Engineer: The site on this 3-hydroxylacyl-ACP dehydratase from the Terrabacteria group mixes greasy side chains with charged groups and exposed backbone. How does a minibinder cover the grease while satisfying the polar atoms?

The target: MNFHLVDRIDLIEPRRRVLACKLTSFAEQYWRDDGRGVEMPPALVLEALCQAGNWLVLASTGLSRSAALLSVDRTRFGAPVRPGDVLVLDGVVESFGADTAAISGTVRVDGQEVLAADTILCALIPSEELDDPAALGCRLEALTGGAR

The starting binder: MKPKFVATKEDGIVKVKAADEDVTATVISDDGKEAFIKIYNGKDRYLVTVDEDLNKEVYKIKF

Folding the sequences together gives this model.
């Protein structure tokens, strides 16, 4: 079961910020029903933010470096995410070095924070170690929709 | 290939780590009741979740 967790990138400011979204659908296969209603697993909400951060790193390095997650400091979980919610993924660079980056971020639904992460620390590794570089370029173009 | 991991509970805090030398990151919820790790195995990415009762879910992630 494979989960793409970024559907559109609305803004990338290289080495500074990413704004992206995930459109959720009840037909997706990750919904959890544990007596509190149907919700997106909080770990996947965090993963969506991390994937947006990875796009920020890729765009900031000309697709030469991918972000491999090292740690996330002080993750705070808010209201549950329900089918049909649109996740707004907002990542801000705290530091961007040659071999590491630290990104803070939030996930919001209808302006309400459903998750916040103080420091997403990642290693910057050659992108071909994790992905096909040609495929990354095509996907980034598709996710940005040609917006200028 | 399936990822290998160990989940434990120490003083009410859920912890999880990769059993092998795979590259991992660990995320713990604010209240310590859930733990997440991300496992990189070659070009595969896995997200493993563990709740306060040590129930486990494994998601294969696609980027």
């Amino acid at each position: 079961m494979n989960f793409h967790l970024v559907d559109r990138i609305d803004l990338i400011e290289p080495r500074r910020r990413v704004l992206a979204c995930k459109l959720t659908s009840f037909a997706e296969q990750y919904w959890r029903d544990d007596g509190r209603g149907v919700e997106m697993p909080p770990a996947l909400v965090l993963e969506a933010l991390c994937q947006a951060g990875n796009w920020l790193v890729l765009a900031s390095t000309g697709l030469s470096r991918s972000a491999a997650l090292l740690s996330v400091d002080r993750t705070r979980f808010g209201a549950p995410v329900r089918p049909g919610d649109v996740l707004v993924l907002d990542g801000v660079v705290e530091s961007f070095g040659a071999d590491t980056a630290a990104i803070s971020g939030t996930v919001r639904v209808d302006g309400q924070e459903v998750l916040a992460a103080d420091t997403i620390l990642c290693a910057l590794i050659p992108s071909e170690e994790l992905d096909d570089p040609a495929a990354l370029g095509c996907r980034l173009e598709a996710l940005t929709g040609g917006a200028r | 290939m399936k990822p290998k991991f160990v989940a434990t509970k120490e003083d009410g805090i859920v912890k999880v780590k990769a059993a092998d030398e795979d590259v991992t990151a660990t995320v713990i919820s604010d209240d310590g009741k859930e733990a997440f790790i991300k496992i990189y195995n070659g070009k595969d990415r896995y997200l493993v979740t563990v709740d306060e009762d040590l129930n486990k879910e494994v998601y294969k992630i696609k980027f």

Analyst: All structures and outcomes here are computed, not measured. Initially, binder Phe36 lies against target Pro42, Ala43 and Phe77, binder Lys38 and Arg45 form salt bridges with target Glu47 and Asp131, and the binder's tail runs along the target's N-terminus. Each trial is compared with the parent sequence, the best design so far.

Engineer: What does p.Phe36Glu/p.Tyr40His/p.Lys62Asn do?

Analyst: It brings a large predicted loss, with no reliable pose. Glutamate probably suits the nonpolar patch under Phe36 poorly, but the replacements also disturb Tyr40, which contacts target Ala68, Leu69 and Leu130, and the tail.

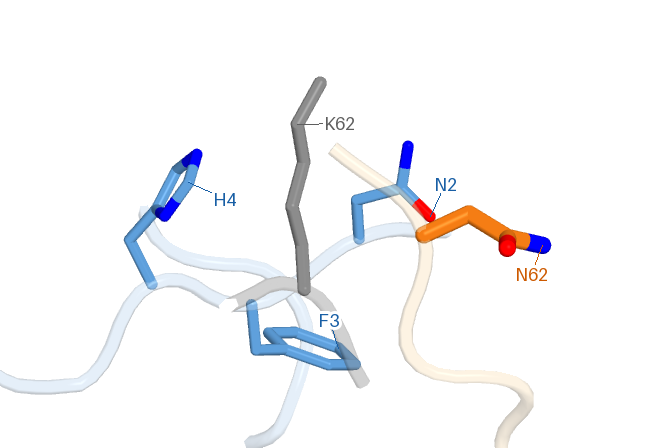
Binder p.Lys62Asn, overlaid on the earlier pose, near target Asn2, Phe3 and His4, with the old side chain gray, the new orange and target residues blue. In every panel, a dashed line is a polar contact in that particular model; the description keeps to bonds found in a majority of the models.

Engineer: And p.Ser29Thr/p.Phe63Leu?

Analyst: A predicted gain, making this the parent sequence. In its loop, Thr29 rests against target Phe77, which serine only grazed. Leu63 gives up target Leu58 and Leu136 but keeps Gln51, Asn54 and Trp55, and its backbone now hydrogen-bonds to target His4. Either replacement could be responsible.

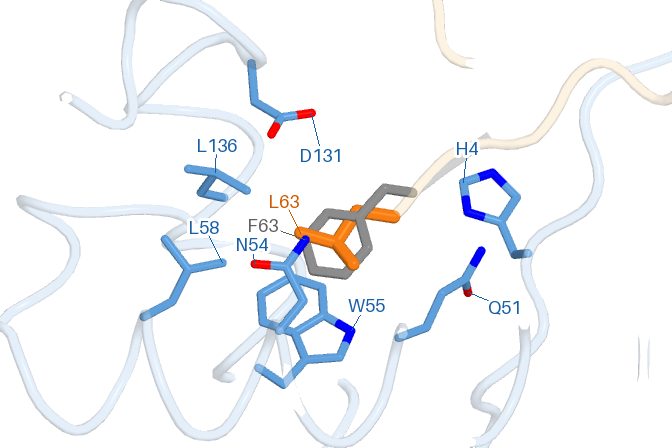
Binder p.Phe63Leu beside target His4, Gln51, Asn54 and Trp55.

Engineer: What about p.Lys38Ile/p.Arg45Asn/p.Leu63Tyr?

Analyst: This is a far poorer predicted binder, without a dependable pose. Removing the positive charges that pair with target Glu47 and Asp131 is a plausible cause, though the bulkier tail may contribute.

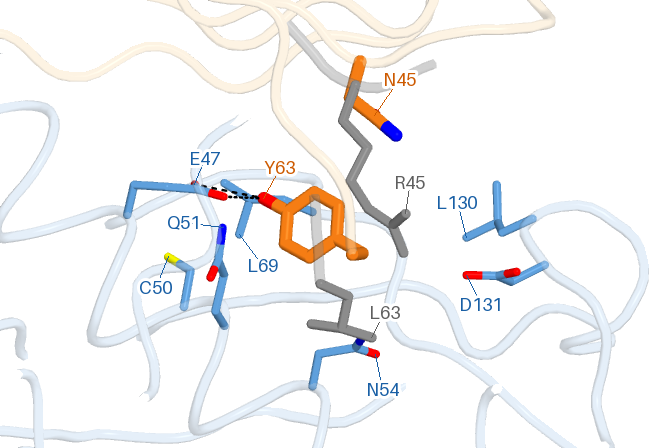
Binder p.Leu63Tyr and p.Arg45Asn near target Gln51, Asn54, Leu130 and Asp131.

Engineer: How does p.Ala25Asp/p.Tyr59Phe fare?

Analyst: Predicted binding is about level, so the parent sequence stays. Asp25 adds a backbone hydrogen bond with target Leu70, while binder Phe36 loses target Pro42. Phe59 keeps tyrosine's contacts with target Phe3, Tyr30, Pro41 and Leu44, suggesting the hydroxyl is dispensable.

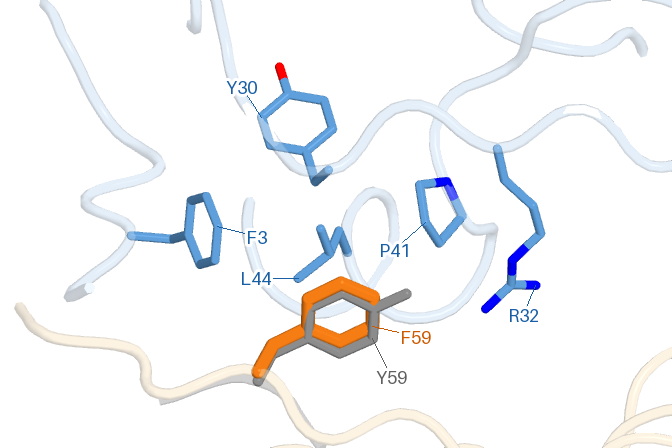
Binder p.Tyr59Phe among target Phe3, Tyr30, Pro41 and Leu44.

Engineer: And p.Ala25Asp/p.Tyr59Phe/p.Ile61Val?

Analyst: The prediction is essentially unchanged, and nothing carries forward. Positions 25 and 59 behave as before, and the shorter Val61, on the binder's last strand, still reaches target Glu47.

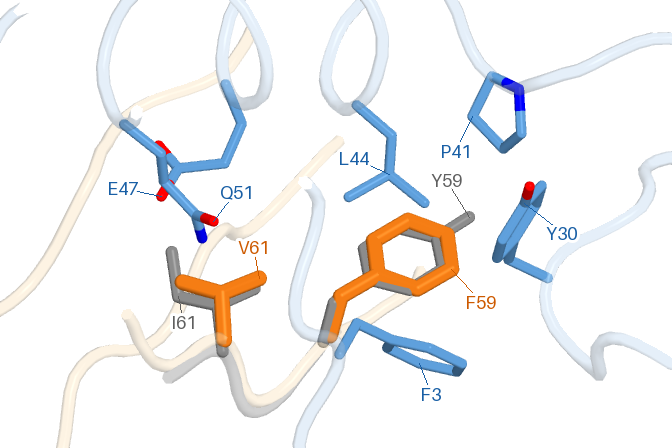
Binder p.Tyr59Phe and p.Ile61Val near target Phe3, Leu44 and Glu47.

Engineer: What comes of p.Ala25Asp/p.Ile37Ala/p.Ile61Val?

Analyst: It is a better predicted binder and becomes the parent sequence. Asp25 bonds to target Leu70 through the backbone, binder Thr24 meets target Leu69 and Leu70, and binder Asp30 hydrogen-bonds to target Phe77's backbone. These contacts also appeared without a gain, and position 37 has no steady target contact, so the contacts leave the improvement unexplained.

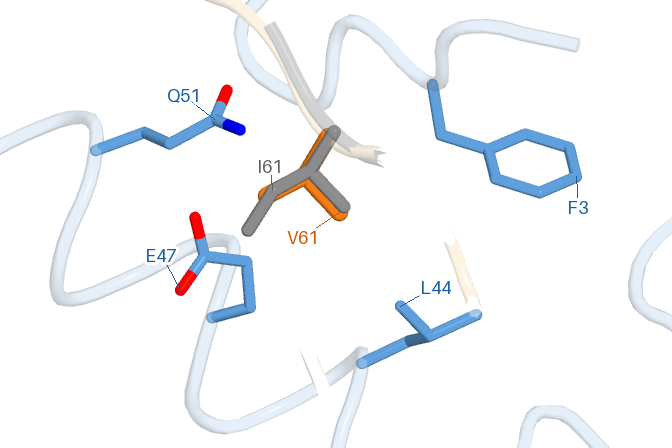
Binder p.Ile61Val near target Phe3, Leu44, Glu47 and Gln51.

Engineer: What happens with p.Asp30Tyr/p.Lys62Phe?

Analyst: The result is a predicted loss. Tyr30 in the binder leans on target Phe77 but forfeits aspartate's hydrogen bond, and binder Asp25 and Thr29 lose their contacts. Phe62 newly reaches target Trp55 and Arg139, apparently without compensating.

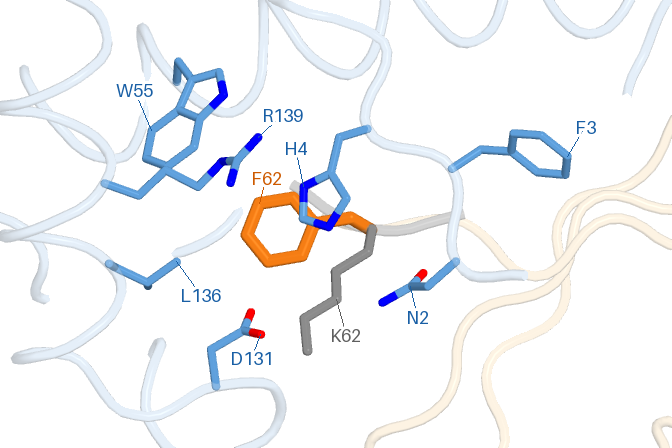
Binder p.Lys62Phe near target His4, Trp55 and Arg139.

Engineer: And p.Asp30Gly/p.Phe36Gln/p.Arg45Leu?

Analyst: A large predicted loss follows, and no trustworthy pose emerges. The binder sheds the side chain bonded to target Phe77, the ring covering target Ala43 and Leu46, and the charge facing target Asp131. Their separate costs are unknown.

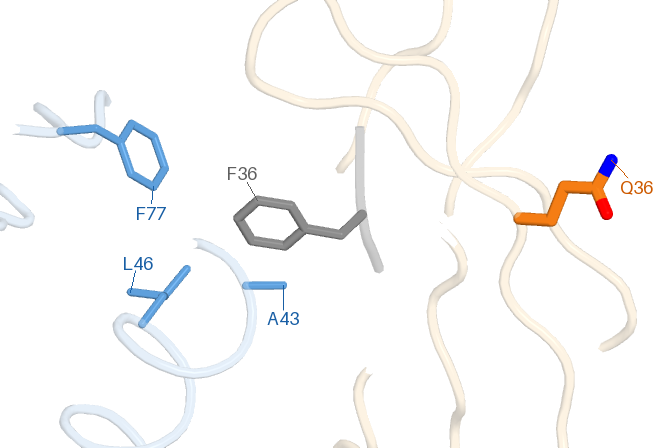
Binder p.Phe36Gln, overlaid on the earlier pose, near target Ala43, Leu46 and Phe77.

Engineer: How about p.Thr29Met/p.Lys38Asp/p.Val61Tyr?

Analyst: It is a much poorer predicted binder whose placement is uncertain. Asp38 would put negative charge beside target Glu47, where lysine made a salt bridge. The larger Met29 and Tyr61 might also crowd the interface.

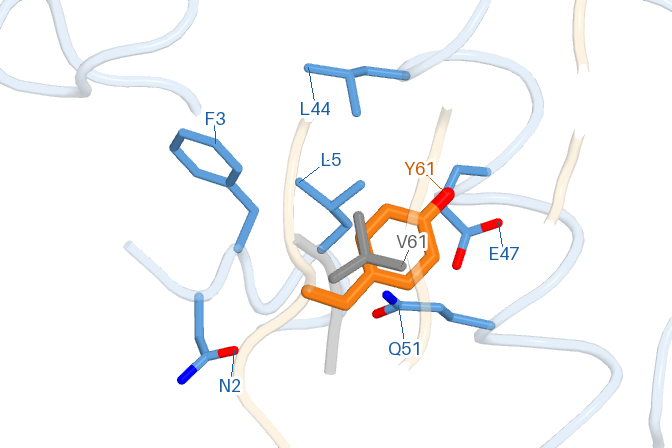
Binder p.Val61Tyr, overlaid on the earlier pose, near target Phe3, Leu44 and Glu47.

Engineer: What does p.Asp25Arg/p.Phe36Leu/p.Leu63Asn give?

Analyst: It gives a large predicted loss. Arg25 loses hold of target Leu70 and Ser71, and Leu36 no longer reaches target Phe77. Asn63 keeps its backbone bond to target His4 but abandons target Gln51, Asn54 and Trp55. Packing thins across the site.

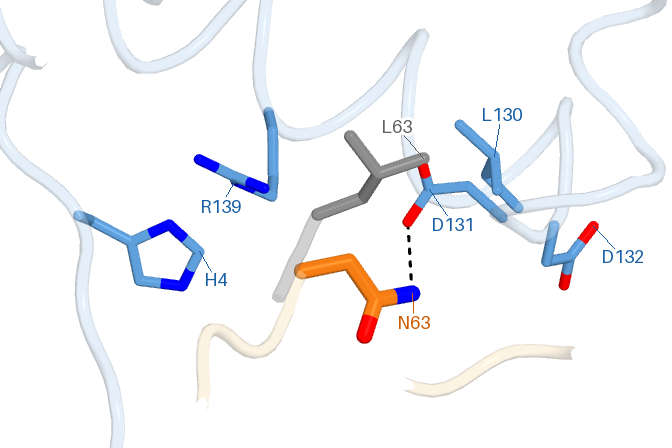
Binder p.Leu63Asn near target His4, Asp131 and Arg139, with the old binder overlaid on the new pose.

Engineer: And p.Gly42Lys/p.Leu63Phe?

Analyst: This variant is a poorer predicted binder. Loop position 42 only brushes target Glu129 and Leu130 either way. Phe63 touches more of the target, including Leu58 and Leu136, but loses the backbone bonds to target His4 and Arg139, which may matter more.

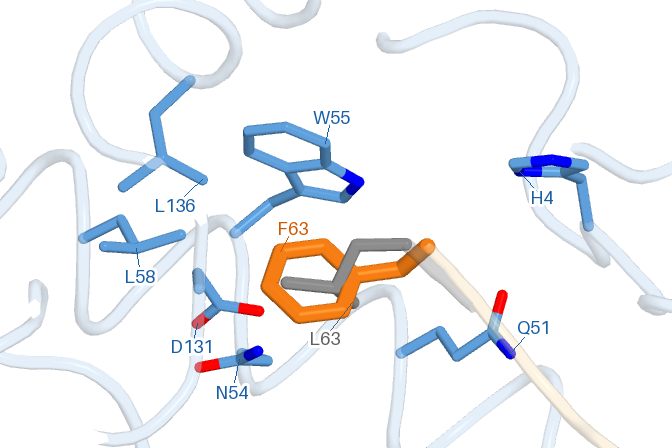
Binder p.Leu63Phe near target His4, Trp55, Leu58 and Leu136.

Engineer: Where does p.Val27Ile/p.Lys38Glu/p.Lys62Pro land?

Analyst: At a predicted loss. Ile27 keeps valine's contacts, but Glu38 sets like charge near target Glu47, even as binder Arg45 takes over that salt bridge. Proline, which lacks an amide hydrogen, loses position 62's backbone bonds, including to target Phe3. Binder Tyr40 also loses its bond to target Leu69.

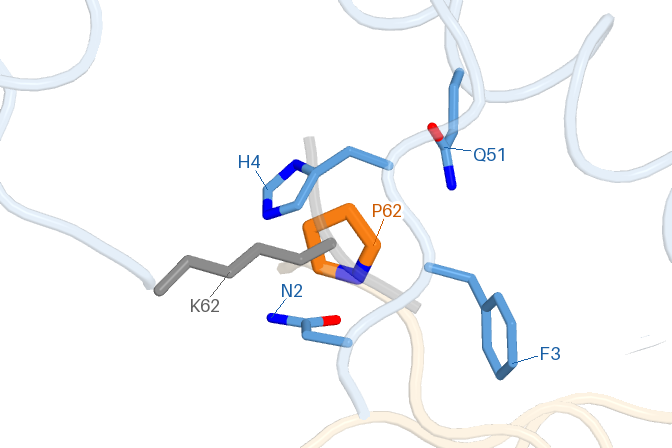
Binder p.Lys62Pro beside target Asn2, Phe3, His4 and Gln51.

Engineer: What about p.Leu47Ile/p.Lys62Tyr?

Analyst: Predicted binding holds about steady, so the parent sequence remains. On its strand, Ile47 still meets target Ala43, Leu44 and Glu47. Tyr62 preserves backbone bonds to target Phe3 and Gln51, suggesting this position works largely through its main chain.

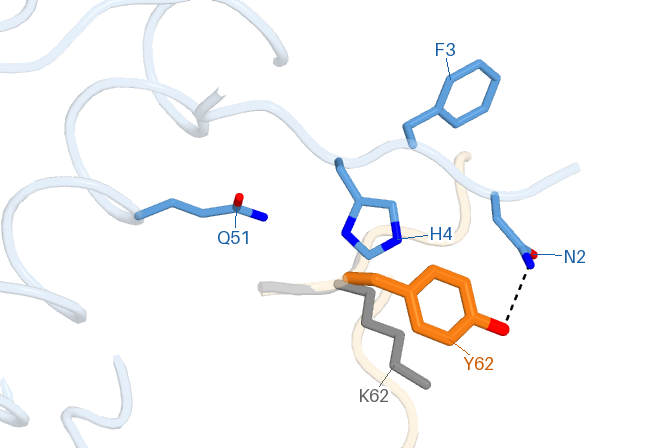
Binder p.Lys62Tyr beside target Asn2, Phe3, His4 and Gln51.

Engineer: And p.Asp25Met/p.Leu47Tyr?

Analyst: The pair produces a predicted loss. Met25 hardly reaches target Leu70 and lacks the backbone bond, while Tyr47 loses target Leu44. A large ring may fit poorly against this target helix, though neither replacement is isolated.

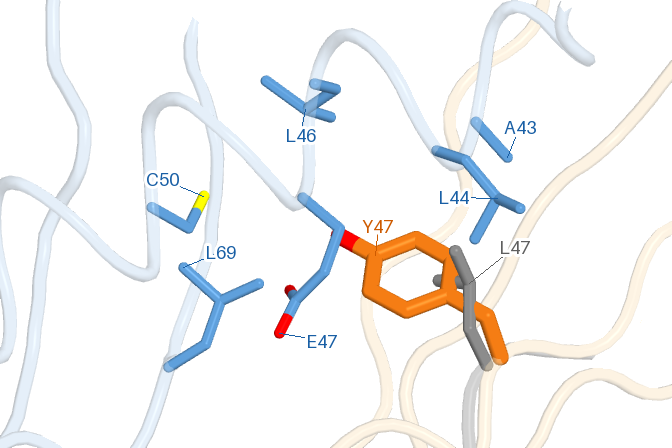
Binder p.Leu47Tyr near target Ala43, Leu44 and Glu47.

Engineer: How does p.Ala19Glu/p.Leu47Ile/p.Tyr59Phe compare?

Analyst: It yields a predicted gain and becomes the parent sequence. Glu19, in a loop, has no lasting target contact, Ile47 keeps target Leu44 and Glu47 but loses Ala43, and Phe59 retains tyrosine's partners. The contacts do not account for the gain.

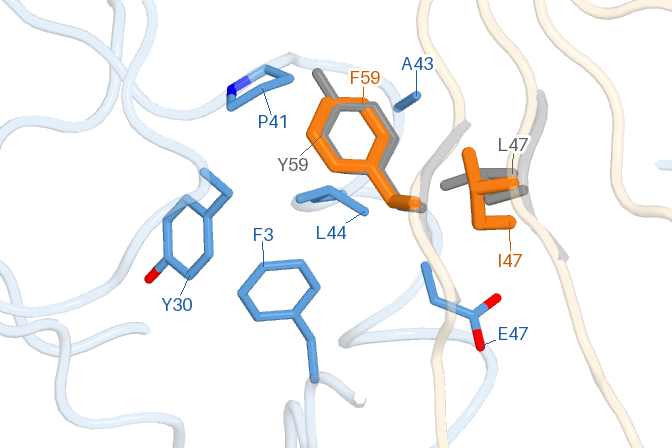
Binder p.Tyr59Phe and p.Leu47Ile near target Phe3, Tyr30, Leu44 and Glu47.

Engineer: What follows from p.Phe36Val/p.Lys38Asn/p.Lys62Leu?

Analyst: A large predicted loss. Val36 retains only target Ala43 from phenylalanine's patch, and Asn38 cannot form a salt bridge with target Glu47. Leu62 keeps lysine's contacts, so the other replacements are likelier causes.

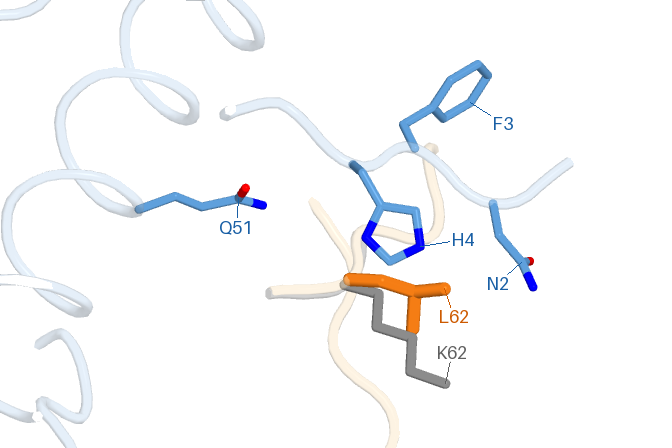
Binder p.Lys62Leu beside target Asn2, Phe3, His4 and Gln51.

Engineer: And p.Phe36Leu/p.Lys38Arg?

Analyst: That is a far poorer predicted binder. Arg38 preserves the salt bridge to target Glu47, but Leu36 loses target Pro42 and Phe77, and binder Thr29 also leaves Phe77. The missing ring is the likelier explanation, though arginine's bulk could contribute.

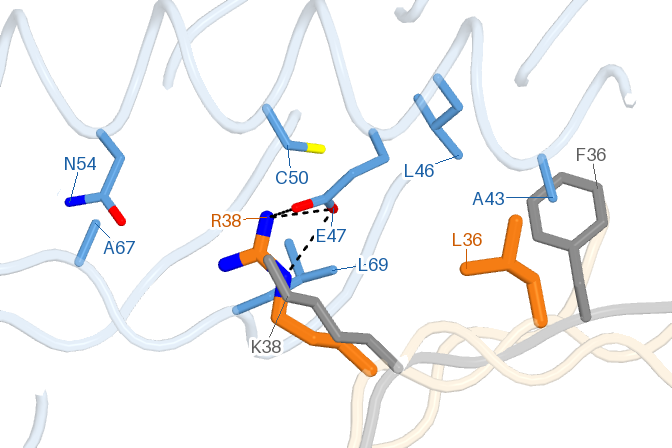
Binder p.Lys38Arg and p.Phe36Leu near target Ala43, Leu46, Glu47 and Leu69.

Engineer: Which design is best overall?

Analyst: The one carrying p.Ala19Glu/p.Ala25Asp/p.Ser29Thr/p.Ile37Ala/p.Leu47Ile/p.Tyr59Phe/p.Ile61Val/p.Phe63Leu. It is a far better predicted binder than the start, with a confidently modelled interface.

Its sequence: MKPKFVATKEDGIVKVKAEDEDVTDTVITDDGKEAFAKIYNGKDRYIVTVDEDLNKEVFKVKL

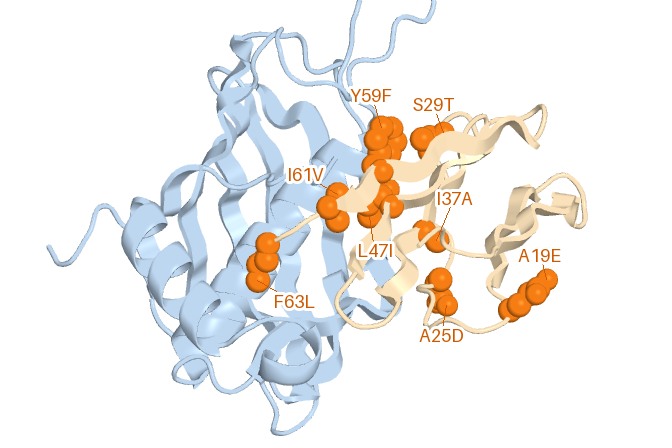
The final complex, with the target pale blue, the binder pale orange and side chains that differ from the start as orange spheres.

Engineer: So what does this target want from a binder?

Analyst: The predictions favor phenylalanine at binder position 36, covering target Pro42, Ala43, Leu46 and Phe77, and lysine at 38, facing target Glu47. Every variant replacing either fares worse, though always alongside other replacements. Binder Tyr40 and Arg45 supply packing on target Leu130, with Arg45 pairing with target Asp131.

Around that center, the predictions favor binder Asp25 against target Leu70, Thr29 and Asp30 at target Phe77, branched aliphatic side chains at 47 and 61, an aromatic ring at 59, and leucine at 63. Position 62 seems to tolerate some variety if its backbone still pairs with target Phe3. They disfavor smaller or polar residues at 36, acids at 38, proline at 62, and extra bulk that costs hydrogen bonds.